# Swapping side chains on a minibinder for a 3CxxC-type domain

The target is a 3CxxC-type domain-containing protein from leotiomyceta.

Target sequence: MVPTAKRYKPKAQRYEETTAMFPSLHEDVMNALAECSIVPEPWFNNNETDGTVMEDYSTFVMGRFDCRNQKCPQRGWSSKKIAICIRRFPNSGYNATVYKQRCKSCDRLGTLRLDDNSYVERVAYRLKKWAGVPMEMPLYRGIISGGPPHMFELCEGCKAGRCQG

Starting binder: QEKLYKVIFEFAGSTVEKLMTKKKAIDFMAEKLHYGDNSIKFDPDSEEGKELKKAYEEIKKAQ

Every structure and outcome here is a computational prediction, judged at the binding interface, rather than a measurement.

## Trial 1: Positions 31 and 59

The binder takes aspartate in place of Glu31 and glutamine in place of Ile59. Glu31, on its first helix, hydrogen-bonds to target Tyr57 and Thr59 and forms a salt bridge with Arg126. Ile59, on the second helix, has no lasting contact.

With these swaps, predicted affinity falls. No reliable binding pose emerges, so contacts cannot explain the drop. The starting design remains the parent, the best so far.

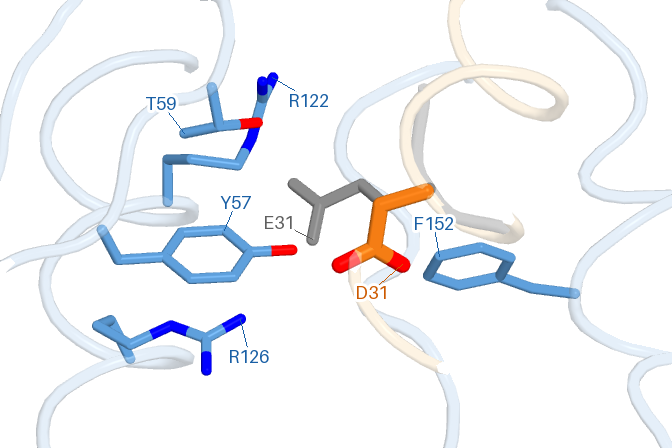
Aspartate in place of Glu31 near target Tyr57, Thr59 and Arg126, with the old side chain gray, the new one orange and target residues blue. Here and below, any dashes link polar atoms that lie close in one sampled model; the text follows the consensus of the predictions, so the two can differ.

## Trial 2: Positions 28 and 30

The first helix gets asparagine in place of Phe28, which rests against target Tyr57 and Ser58, and leucine in place of Ala30, which grazes target Met151.

The binder is predicted to bind far less tightly, and its placement is uncertain. Trading an aromatic ring for a small polar group plausibly costs packing, though leucine may contribute.

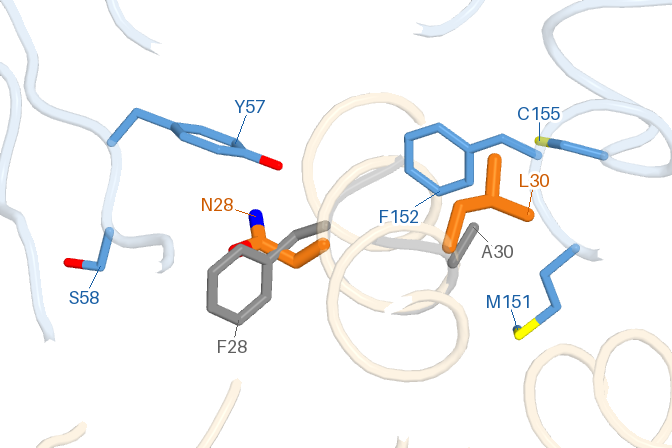
Asparagine in place of Phe28 and leucine in place of Ala30, near target Tyr57, Ser58 and Met151.

## Trial 3: Positions 12 and 35

This trial puts glycine in place of Ala12, a loop residue touching target Tyr99, and phenylalanine in place of Tyr35, which lies against target Phe60 and Arg122 and hydrogen-bonds to the latter.

The predicted effect is much weaker binding, with no dependable pose. Each swap removes little, a methyl or a hydroxyl, but glycine may loosen the loop, and phenylalanine cannot make that hydrogen bond.

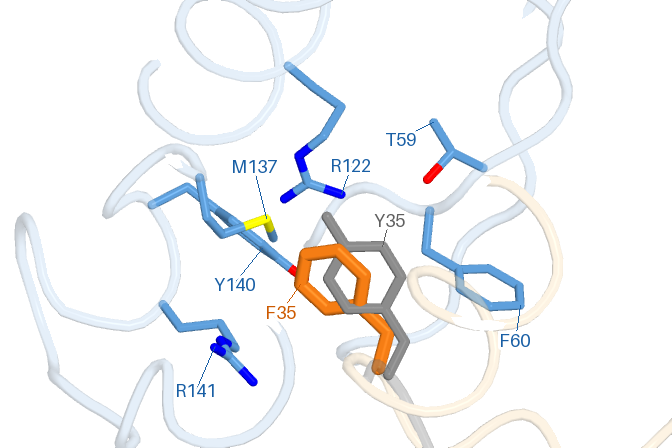
Phenylalanine in place of Tyr35, near target Phe60 and Arg122.

## Trial 4: Positions 31 and 32

Aspartate in place of Glu31 now comes with arginine in place of Lys32. The glutamate reaches target Tyr57, Thr59 and Arg126, while the lysine leans on target Phe60.

The modelled association improves greatly, and this design becomes the parent. The binder shifts: Asp31 keeps only the Thr59 hydrogen bond, Arg32 lies against Phe60, and binder His34 leaves target Phe152. Since aspartate also featured in trial 1, arginine is the likelier contributor, perhaps because its flat, charged tip suits an aromatic ring, but it is never tested alone.

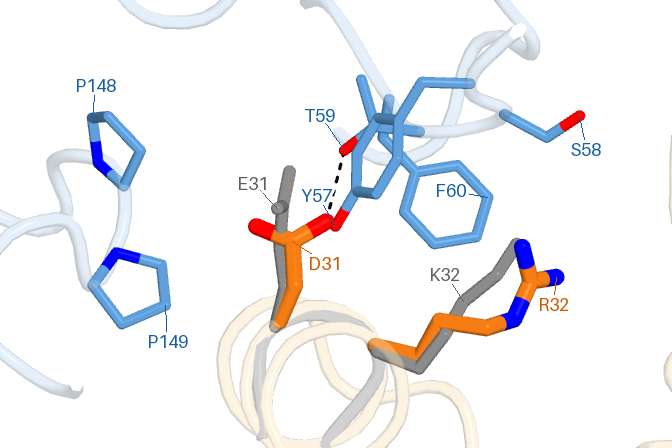
Aspartate in place of Glu31 and arginine in place of Lys32, near target Tyr57, Thr59 and Phe60.

## Trial 5: Positions 12 and 31

Next come isoleucine in place of Ala12, which touches target Tyr99, and asparagine in place of Asp31, which hydrogen-bonds to target Thr59.

Modified this way, the binder's computed affinity falls sharply, and no clear pose is found. A branched side chain could crowd the loop, or position 31 may need its negative charge.

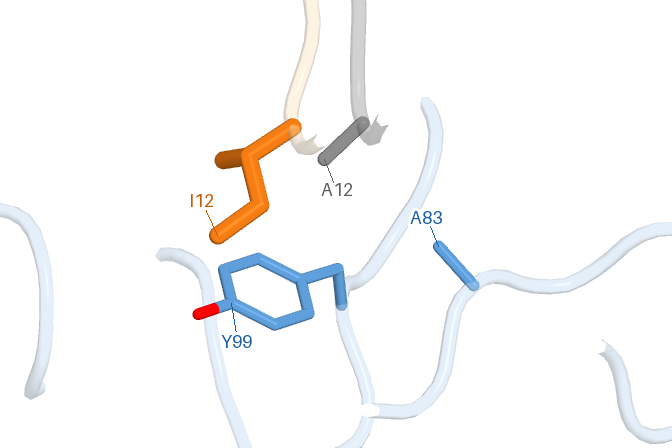
Isoleucine in place of Ala12, near target Ala83 and Tyr99.

## Trial 6: Positions 12 and 35

The current parent receives glycine in place of Ala12 and phenylalanine in place of Tyr35. The alanine still meets target Tyr99, and the tyrosine target Phe60 and Arg122.

The binder is expected to bind far less tightly, again without a trustworthy pose. The same result on two parents suggests that at least one of the original residues matters.

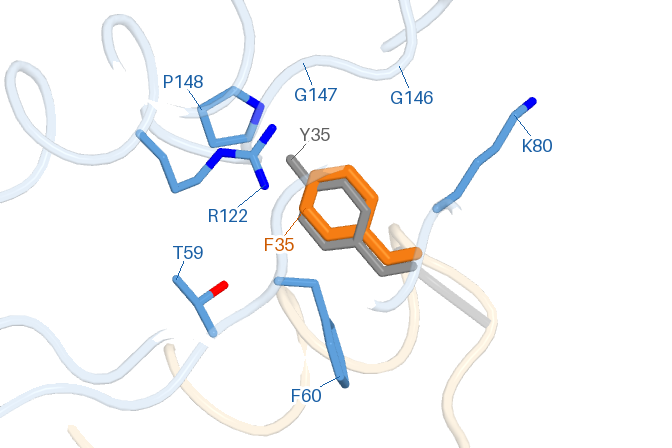
Phenylalanine in place of Tyr35, near target Thr59, Phe60 and Arg122.

## Trial 7: Positions 24 and 32

The first helix takes glutamate in place of Lys24, which forms a salt bridge with target Glu55, and lysine in place of Arg32, which contacts target Phe60.

The computed effect is that binding gets much weaker. The binder sits differently, with Glu24 lacking a stable partner and Lys32 hydrogen-bonding to target Tyr57 and Ser58 instead of meeting Phe60. Repulsion from Glu55 and loss of the arginine are both plausible causes.

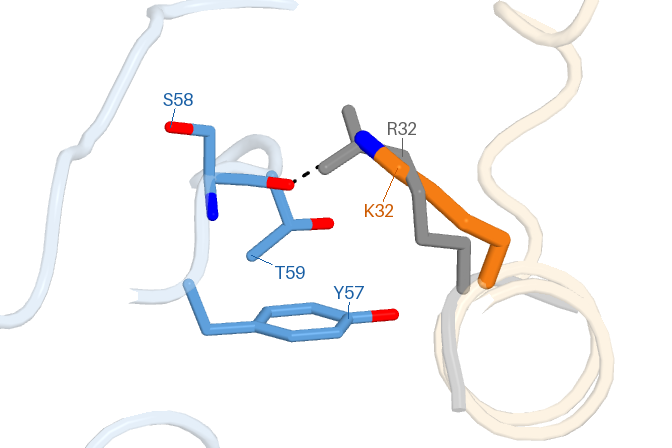
Lysine in place of Arg32, near target Tyr57, Ser58 and Thr59.

## Trial 8: Positions 24 and 36

Here the swaps are arginine in place of Lys24, the partner of target Glu55, and tyrosine in place of Gly36, a loop residue whose backbone hydrogen-bonds to target Lys81.

The predicted association deteriorates badly. Arg24 keeps the salt bridge, but Tyr36 only brushes target Lys80 and Lys81. As the pose shifts, binder Asp31 loses target Thr59 and binder Tyr35 loses target Phe60, although new polar contacts form. The loop may need a backbone shape that glycine adopts most easily.

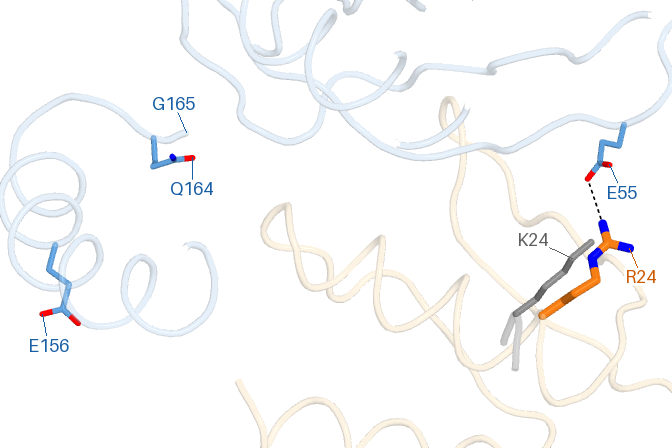
Arginine in place of Lys24, near target Glu55 and Glu156.

## Trial 9: Positions 18 and 30

The binder gets tryptophan in place of Lys18 and serine in place of Ala30. Lys18, on the second strand, holds target Asp56 by a salt bridge and a hydrogen bond to its backbone. In this parent, Ala30 rests on target Tyr140.

The pair is strongly unfavorable for predicted binding, leaving the pose unresolved. Tryptophan cannot replace the charge pairing, a likely cost, though serine's share is unknown.

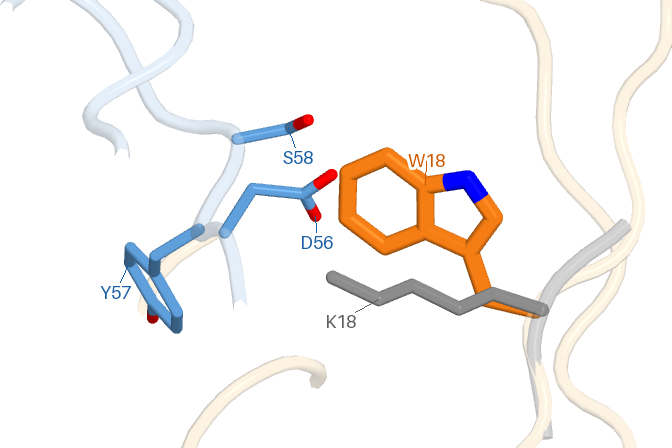
Tryptophan in place of Lys18, near target Asp56, Tyr57 and Ser58.

## Trial 10: Positions 32 and 37

This trial has valine in place of Arg32 and tyrosine in place of the loop residue Asp37. Both originals touch target Phe60.

In the prediction, the variant underperforms the parent. It docks differently: Tyr37 lies against target Phe60 and Lys81 and hydrogen-bonds to the Phe60 backbone, while Val32 makes no consistent contact. Valine may be too short, and it is also less suited to a helix.

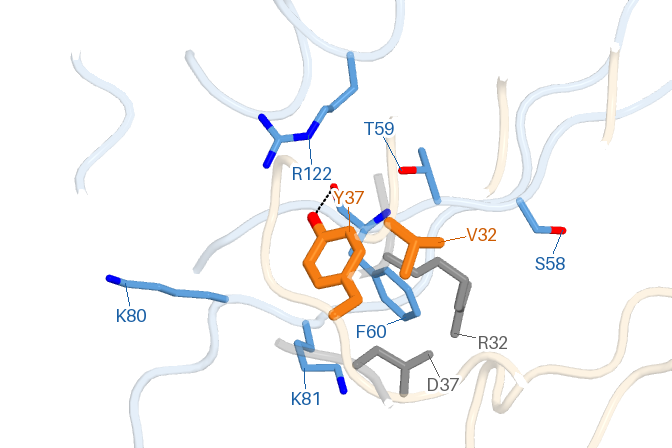
Valine in place of Arg32 and tyrosine in place of Asp37, near target Phe60 and Lys81.

## Trial 11: Positions 30 and 59

The helices take arginine in place of Ala30, which sits against target Tyr140, and histidine in place of Ile59, which just reaches the same ring.

Through these swaps, modelled affinity drops. The binder shifts and neither new residue holds on to the target, so losing the small nonpolar contact with Tyr140 may matter here.

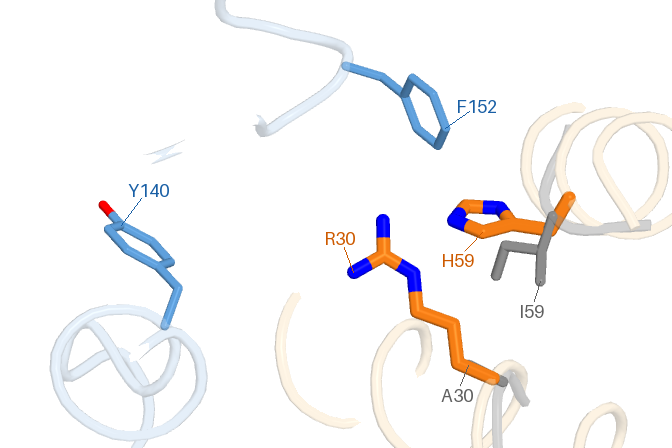
Arginine in place of Ala30 and histidine in place of Ile59, near target Tyr140 and Phe152.

## Trial 12: Positions 30 and 35

Now there is leucine in place of Ala30, the neighbor of target Tyr140, and arginine in place of Tyr35, which engages target Phe60 and Arg122.

The binder is predicted to hold the target far less tightly and cannot be placed reliably. Arginine would bring a like charge toward Arg122 while removing a ring. Leucine, shared with trial 2, is also a suspect.

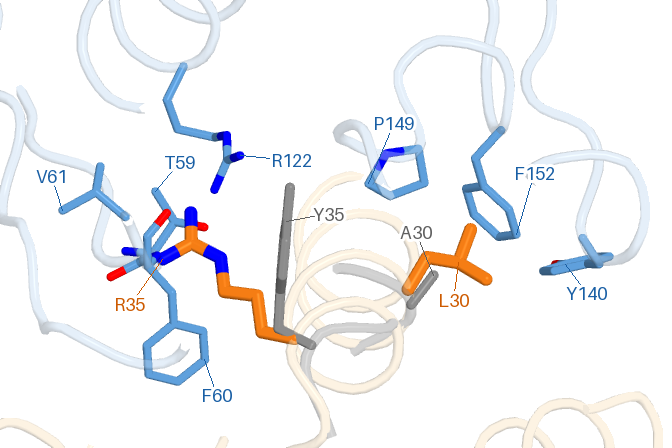
Leucine in place of Ala30 and arginine in place of Tyr35, near target Phe60, Arg122 and Tyr140.

## Trial 13: Positions 28 and 59

The swaps are asparagine in place of Phe28, which presses against target Tyr57, and valine in place of Ile59, which skims target Tyr140.

The expected effect is weaker binding. In a different pose, Asn28 scarcely reaches Tyr57, and Val59 only grazes target Ile143. Together with trial 2, this suggests that the ring-to-ring contact is useful.

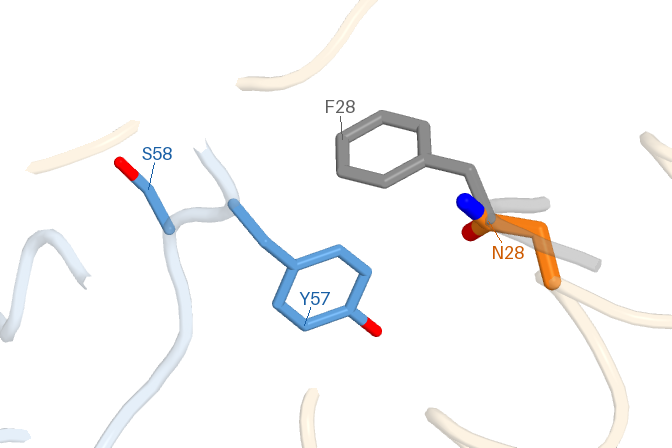
Asparagine in place of Phe28, near target Tyr57 and Ser58.

## Trial 14: Positions 31 and 62

The binder receives leucine in place of Asp31, which hydrogen-bonds to target Thr59, and serine in place of Ala62, a second-helix residue in faint contact with target Arg141.

The computed association deteriorates greatly, with no convincing pose. Leucine's side chain offers neither charge nor hydrogen bonding, so, as in trial 5, losing the acid is a plausible cause.

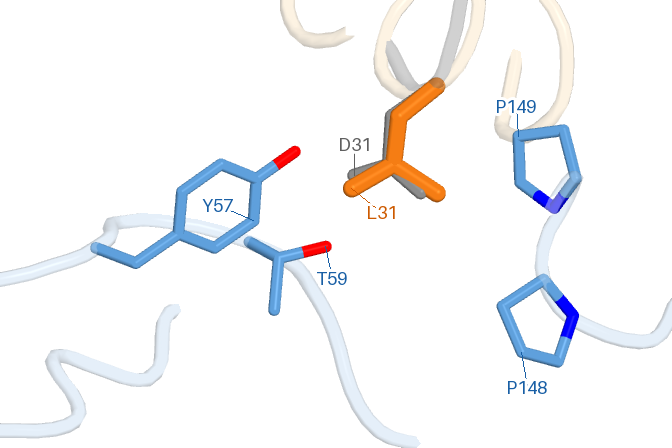
Leucine in place of Asp31, near target Tyr57 and Thr59.

## Trial 15: Positions 30 and 31

This trial combines arginine in place of Ala30, which contacts target Tyr140, with glutamate in place of Asp31, the partner of target Thr59.

The pair is favorable for predicted binding, and both swaps carry forward. In a shifted pose, Glu31 regains its hydrogen bond to target Tyr57 and its salt bridge with target Arg126, and nestles against Tyr57 and Met137. Arg30 merely brushes Met137. Glutamate's longer reach may explain the gain, though the swaps are not separated.

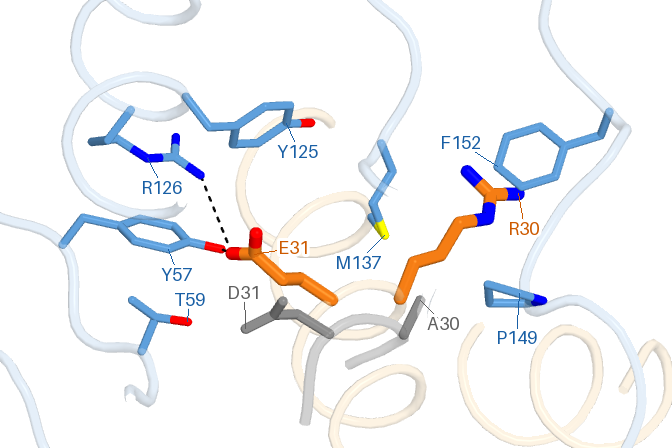
Arginine in place of Ala30 and glutamate in place of Asp31, near target Tyr57, Arg126 and Met137.

## Trial 16: Positions 23 and 55

The binder takes glutamate in place of Lys23 on the first helix and leucine in place of Ala55 on the second. Neither original has a steady hold on the target.

This variant is predicted to outperform the parent, and both swaps stay. Neither new residue engages the target steadily either, but binder Asp27 gains a salt bridge with target Arg126. The benefit may be indirect, and the contacts do not reveal which swap provides it.

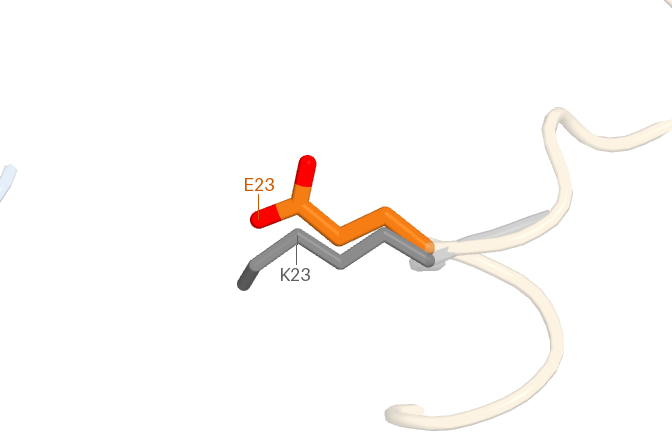
Glutamate in place of Lys23, with no target residue close enough to draw.

## What this target wants from a binder

The best design comes from trial 16, with a confidently modelled interface and far better predicted binding than the start. It differs from the start at Glu23, Arg30, Arg32 and Leu55.

Final binder: QEKLYKVIFEFAGSTVEKLMTKEKAIDFMRERLHYGDNSIKFDPDSEEGKELKKLYEEIKKAQ

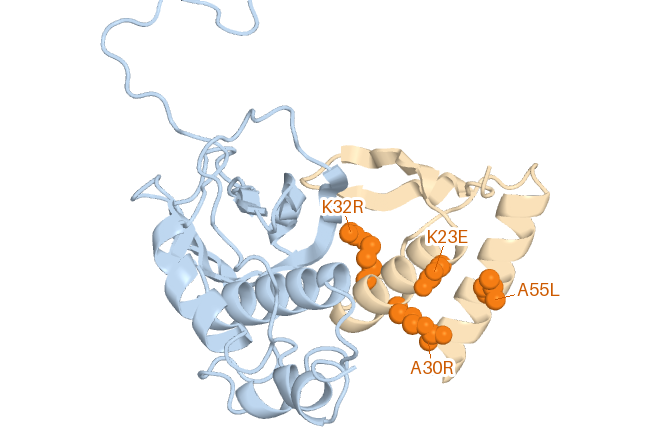
The final complex, with the target pale blue, the binder pale orange and side chains that differ from the start as orange spheres.

Because swaps come in pairs, preferences at single positions are inferences. The predictions favor aromatic rings on the binder's first helix: Phe28 against target Tyr57, and Tyr35 against target Phe60 and Arg122. They also favor the long Arg32 side chain on Phe60, which binder Asp37 touches too. Binder Phe11, never varied, covers a largely nonpolar target patch including Ala83, Ile84, Cys85 and Tyr99.

Around this packing, the predictions favor complementary charges. Binder Lys18 and Lys24 meet target Asp56 and Glu55, while binder Asp27 meets target Arg126 and Lys129. Binder position 31 suits an acid, with glutamate reaching target Tyr57, Thr59 and Arg126 in the best design. In the binder's loops, small Ala12 and Gly36 appear worth keeping.

The changes to avoid, by these predictions, are removing the binder's contact rings or the Tyr35 hydroxyl, neutralizing or reversing its paired charges, shortening Arg32, and adding bulk at positions 12 and 36.